Substitutions in a minibinder against a Dictyoglomus ARMT1-like protein

Our target is a damage-control phosphatase ARMT1-like metal-binding domain-containing protein from Dictyoglomus, possibly just one domain of it, with this sequence: MKTRWECYTCFFRQAESALKRINIPNEKKIEIIKEIAKDLEKLSPEDTPSYNTYFIFKKIYELSGVEDPYFEEKKYYNQQGLKLYEALRNIVLSSEDPLYTAIKVAIAGNVIDLGILNISKLNLGEYIKEIINIPLAIDHYFYFKNELSKTNEILYLLDNAGEIVFDKILIEELSKEKEVIAVVNENPVINDALMEDAIEVGLNKCAKIITTGSGSVGKPPELGGEEYQKTFNSAKLIISKGQANYESLEGRGYNIFFLLKAKCEVVAENLGVKEGDLVFLYEKAKNSSK

We start from this 90-residue minibinder: EDLDLDYSNYEDITDEDFRRIRRKYRDEVKFAADIYEEYYNEGISDADIAKKLIANGDISPDAVAYLILNFMDLDDDELRELMEELERRR

The predicted pose of the binder on its target:
Amino acid sequence: MKTRWECYTCFFRQAESALKRINIPNEKKIEIIKEIAKDLEKLSPEDTPSYNTYFIFKKIYELSGVEDPYFEEKKYYNQQGLKLYEALRNIVLSSEDPLYTAIKVAIAGNVIDLGILNISKLNLGEYIKEIINIPLAIDHYFYFKNELSKTNEILYLLDNAGEIVFDKILIEELSKEKEVIAVVNENPVINDALMEDAIEVGLNKCAKIITTGSGSVGKPPELGGEEYQKTFNSAKLIISKGQANYESLEGRGYNIFFLLKAKCEVVAENLGVKEGDLVFLYEKAKNSSK
Amino acid sequence: EDLDLDYSNYEDITDEDFRRIRRKYRDEVKFAADIYEEYYNEGISDADIAKKLIANGDISPDAVAYLILNFMDLDDDELRELMEELERRR
């Protein structure tokens, strides 16, 4: 997926978001924004929005000296997600189709704002049922069941901390019959889950956890270390969470299911949906012998 | 807006063309996918399902091509024959 002109304003909004979480003088923040503006001239619109976004965050981390601006937020979001875990699990286990319900839960994890949610004032059962019943603009569950029957191992590309608690519900369902390899980032990237986040929420109890061996926006194999590349290239079925992974991996001939919300018009147009739509999209492997 | 796809040269159909089909033919793609699911669950082969979809006058050739090319398990000879049949239907 290529960078569009709208993405250039988004790069500044993402830079602003990171700088708001960094305790440095205003004058230093102005200097960093000016350096980012110079770097925008060097970005190629032929690259993905996620690839170009990486250089923005790399610049911020280098010039600010802050390793993880989102550290405290990720911790908070994991704990907020864990408060929902038992209610999520109960709804899945009591449903007519636990696997489909778990998929809807995983997608809903991309919709919920754990930073704003007041759990003490909610009927959790009713709240969770409402968000998992939001319609999917694309629903390829039929193809997912078929592809799932053909494999014993699944590569699961995680996205954000907190959200991974919802992914844990789906991974638990998959792990009843399949081996799941879940992927986090090695180094801090925005609010992406790291190994510590996966362990905190107990993902290591239902999946093998690996890292990218790097810190990229999105998890394409070429931006990862040697072990991630080997694991990715041998994968026969991939589950991909979130918009950055979609931007990095769509149209590349992998056997992959994308679970995301179309958060911007650029991604929505590329998917053939509306901004805000929820998507469970299958892209079939090209030229695979079956 | 007409896509003017060449099904006999289906390897030249781009990812952008597929995105345009999803936007333009959303309801027909869903209708065709529902038919595919029903026959698949009955044990009908992908090649035979593709022939049924090609013969269905209520589904545009572009929506049929989208399903065949993106979701069906067909060998190279089957795929070539079906896409040529789809081209002849026009």

The site brings together two stretches of the target. One offers the rings of H140, F142 and Y143, with N146 and K150 further along. The other offers E250, G251, the segment from E269 to V273, and Y282 and K284. Each effect we discuss rests on how a computer model rates a predicted interface, so structures and outcomes alike are computed, not measured.

In the starting binder, R19 on helix 1 forms a salt bridge with target E250, while R22 and R23 hydrogen-bond to the target backbone between E269 and L271. On helix 2, Y36, E37 and Y40 gather around target F142. F71, on helix 4, rests against target H140, Y143 and Y282, and in the following loop D73 pairs with target K150 and K284. Every variant is made from, and compared with, the best design so far, which we call the incumbent.

We begin with R19Q, R26L and A33V, a combination that the calculation strongly disfavors. Glutamine at 19 cannot keep the salt bridge to target E250. On helix 2, R26 and A33 only graze target V273 and Y143, respectively, and both become branched hydrophobic residues. The variant has no reliable placement on the target, so we can neither describe its new contacts nor say which substitution is responsible.

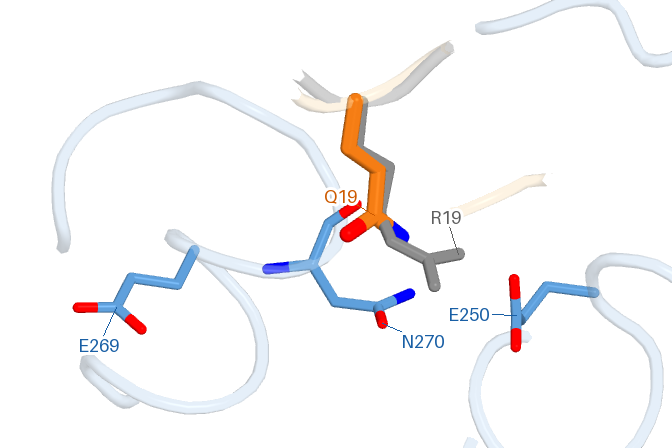
R19Q is laid onto the earlier design's pose, with the old side chain in gray, the new one in orange, and target E250, E269 and N270 in blue. Dashes in these pictures mark polar contacts in a single prediction; the text follows the consensus of the predictions, so the two can differ.

Now take A33L alone: predicted affinity falls. The alanine's methyl group sits at the edge of target Y143, and with leucine the model no longer settles on a convincing complex. Perhaps there is too little room here for a larger side chain. The starting design remains the incumbent.

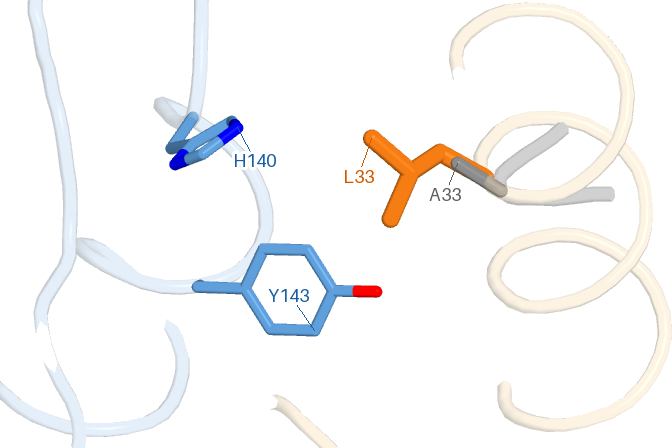
A33L is shown with target H140 and Y143.

Next come Y10P, D15L and R19A, which together are predicted to boost binding. Position 10, in a loop, makes no lasting target contact before or after. On helix 1, D15 only skims target G251 and K286, whereas L15 settles against G251, where the lack of a side chain leaves backbone open to a nonpolar neighbor. A19 gives up the salt bridge to target E250 and the packing on N270, keeping only light contact with E269 through G272, and binder R22 gains contact with target I138. That salt bridge is evidently dispensable in this setting. The new packing may explain the gain, though no substitution is isolated. All three carry forward.

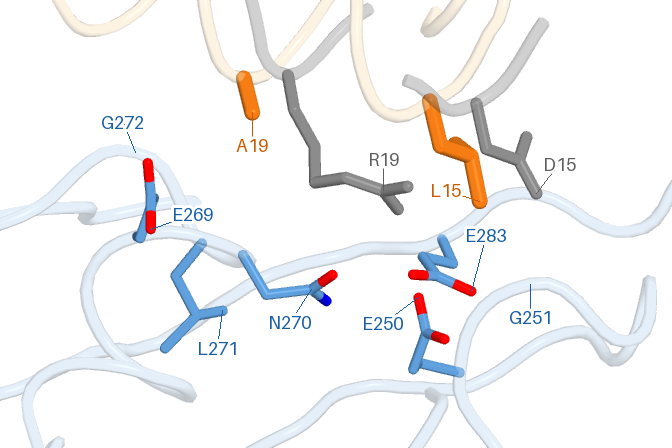
R19A and D15L are shown with target E250, G251, E269 through G272, and E283.

With R23L and D73L added to this new incumbent, predicted affinity falls steeply. R23 normally donates a hydrogen bond to the backbone of target E269 and lies against G272, while D73 pairs with target K284. Leucine can supply neither the hydrogen bond nor the charge. Either loss could matter, but the variant's binding geometry is too uncertain to tell us more.

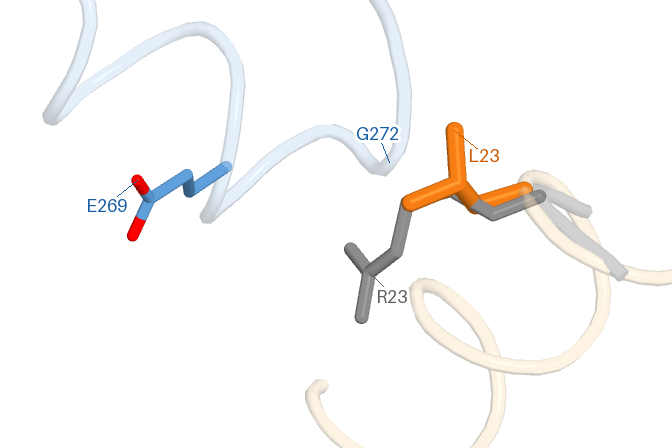
R23L is shown with target E269 and G272.

The variant carrying L15R, R23T and E37Y is predicted to diminish binding greatly. It replaces the leucine on target G251, the arginine that reaches the backbone of target E269, and the glutamate lying against target F142. No trustworthy complex emerges. Threonine is probably too short to do the arginine's job, although the other substitutions may contribute as well.

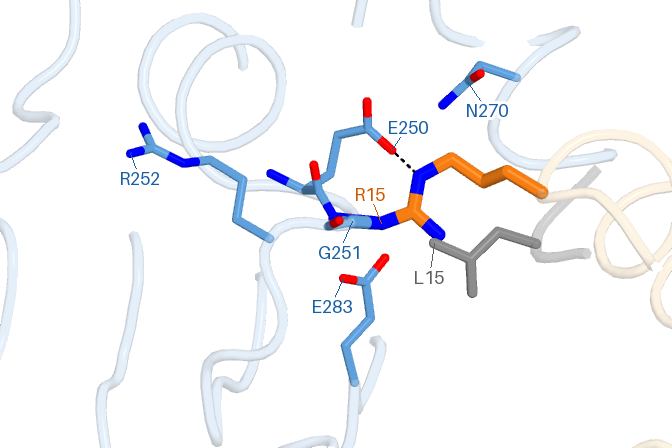
L15R is shown with target E250, G251, R252, N270 and E283.

We return to A33L, now on the incumbent containing P10, L15 and A19, and it is disfavored by the calculation. This time we can inspect the contacts. Leucine packs against target Y143, which alanine hardly reaches, but binder Y40 loses its contact with target N146. A reasonable inference is that the extra bulk nudges helix 2, so that a local contact comes at a cost further along. We keep alanine.

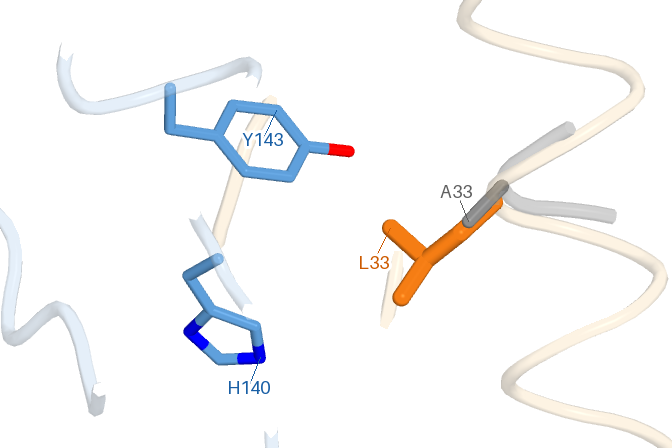
A33L is shown beside target H140 and Y143.

When L69I and D76E are introduced together, predicted affinity rises. Position 69 is on helix 4 and position 76 on helix 5, and neither holds a steady contact with the target in either form. Both changes are conservative: one moves a hydrophobic branch, and the other lengthens an acidic side chain. The contacts do not explain the gain. Both substitutions join the incumbent.

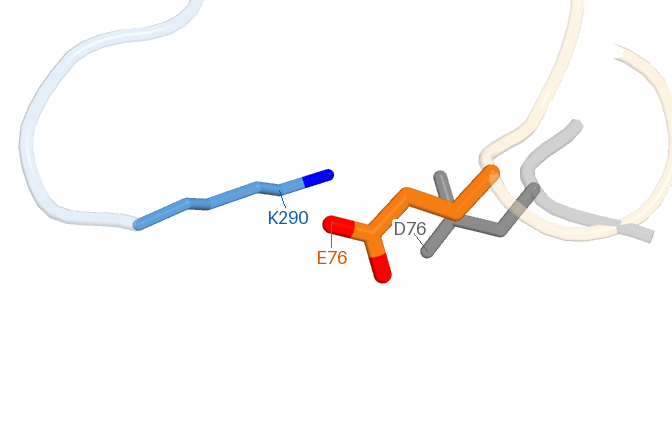
D76E is shown with target K290.

For R23Y with Y40G, the calculation gives a large fall in predicted affinity. A rigid tyrosine ring is probably a poor replacement for the flexible arginine that lies along target G272 and bonds to the backbone of E269. Glycine at 40 removes the ring resting on target F142 and N146, and it also tends to loosen helices. The model cannot place this variant with confidence, so either explanation, or both, could apply.

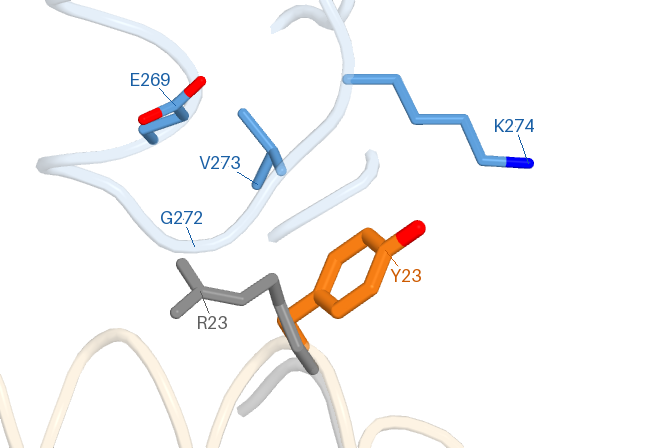
R23Y is shown with target E269, G272, V273 and K274.

What about E37Y by itself? It is heavily disfavored by the calculation. E37 lies against target F142, and you might expect an aromatic ring to suit that neighbor, yet the variant has no well-defined bound arrangement. Tyrosine may be too bulky where binder Y36 and Y40 already crowd around F142, or the glutamate's charge may matter. This substitution could also account for the earlier result with L15R and R23T, so we should be cautious about blaming those.

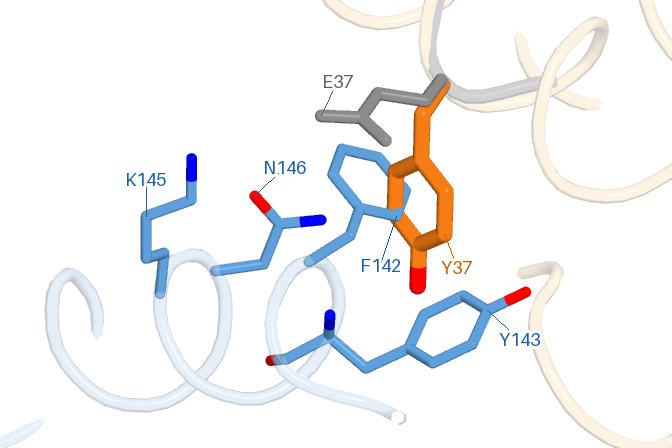
E37Y is laid onto the earlier design's pose, with target F142, Y143, K145 and N146.

The single substitution L67Q, on helix 4, is predicted to boost binding. Leucine only brushes target Y143, whereas glutamine forms a hydrogen bond to it. Tyrosine has polar groups as well as a ring, and with binder Y36 and F71 already packing against it, an amide plausibly supplies the missing polar partner. The gain comes despite the loss of a hydrogen bond from the backbone of binder M72 to target K284. Here we can credit one substitution, and Q67 enters the incumbent.

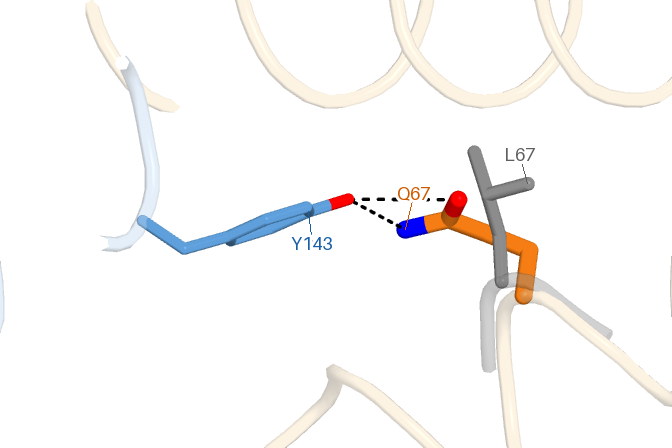
L67Q is shown with target Y143.

Combine R22H with F71I, and predicted affinity falls sharply. R22 hydrogen-bonds to the backbone of target L271, while histidine bonds to that of G272 and touches I138. Isoleucine at 71 keeps contact with target Y143 but loses H140 and Y282. Binder M72 regains its backbone bond to target K284, while D73 loses its salt bridge there. The broad phenylalanine ring seems better suited to spanning this aromatic patch, though we cannot separate its loss from the change at 22.

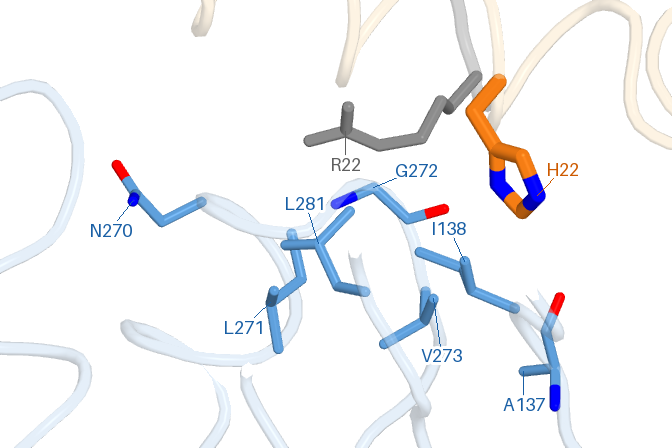
R22H is shown with target A137, I138, N270 through V273, and L281.

The pair R23Q and Y66F is predicted to diminish binding. Glutamine still lies against target G272 but makes no hydrogen bond to the backbone of E269, perhaps because it is shorter than arginine. On helix 4, removing the hydroxyl of Y66 ends a faint contact with target H140. The missing backbone bond is a plausible cause, but this variant does not isolate it.

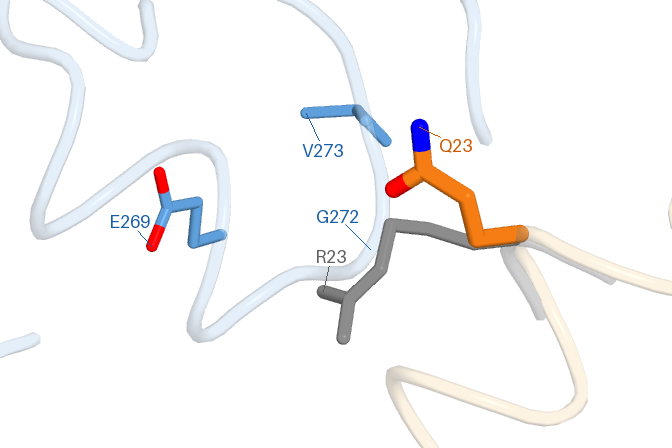
R23Q is shown with target E269, G272 and V273.

Now consider L15T with E37M, which the calculation disfavors. Locally, little seems amiss: threonine stays against target G251 and adds a hydrogen bond to E250, and methionine stays against target F142. Elsewhere, however, binder Y40 loses target N146, and binder D73 loses its salt bridge to target K284. The binder may shift as a whole, giving up more than the new hydrogen bond returns.

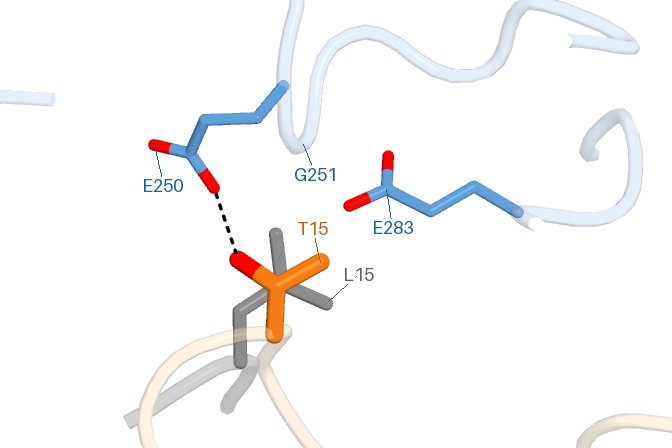
L15T is shown with target E250, G251 and E283.

With Q67R and N70Q, both on helix 4, predicted affinity falls a long way. Arginine preserves a hydrogen bond to target Y143. Position 70 remains marginal, exchanging light contact with target K284 and K286 for light contact with Y282, E283 and K284. Once again, binder Y40 parts from target N146 and binder D73 from target K284. The longer side chains, or the added positive charge, may disturb how the binder sits. The incumbent stands.

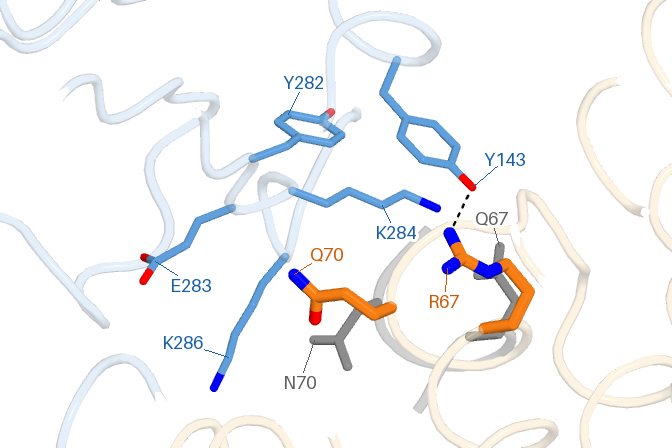
N70Q and Q67R are shown with target Y143, Y282, E283, K284 and K286.

The best design overall therefore carries Y10P, D15L, R19A, L67Q, L69I and D76E. The calculation strongly favors it over the start, and its interface is predicted with confidence. Here is its sequence: EDLDLDYSNPEDITLEDFARIRRKYRDEVKFAADIYEEYYNEGISDADIAKKLIANGDISPDAVAYQIINFMDLDEDELRELMEELERRR

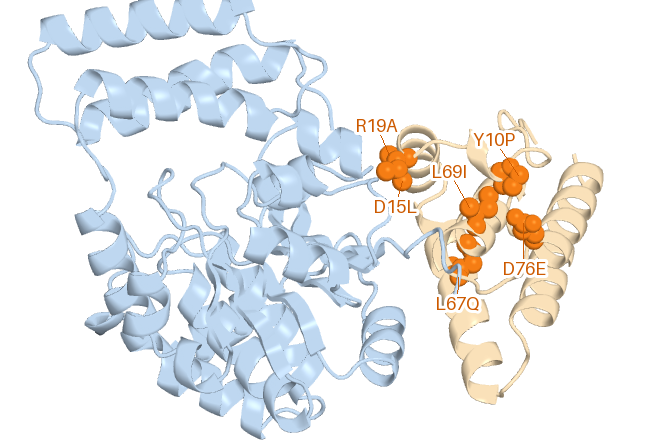
The whole final complex is shown with the target in pale blue, the binder in pale orange, and the side chains that differ from the start as orange spheres.

So what does this target want from a binder? Along the target backbone from E269 to G272, the predictions favor long hydrogen-bond donors: in the final design, binder R22 bonds to L271, R23 to E269 and R26 to G272. Every variant that replaces one of these arginines is disfavored, although each also carries other changes. Nearby, the favored combination has leucine at 15 against target G251 and a small residue at 19.

At the target's aromatic patch, the predictions favor rings at binder positions 36, 40 and 71, with the tyrosines around target F142 and the phenylalanine spanning H140, Y143 and Y282. They also favor glutamate at 37, a neutral amide at 67 to hydrogen-bond with target Y143, and aspartate at 73 to pair with target K284.

The clearest things to avoid, each disfavored on its own, are leucine at 33 and tyrosine at 37. Be wary, too, of changes that keep or add a local contact while pulling binder Y40 away from target N146, or binder D73 away from target K284. The predictions favor a binder that stays seated across the whole site.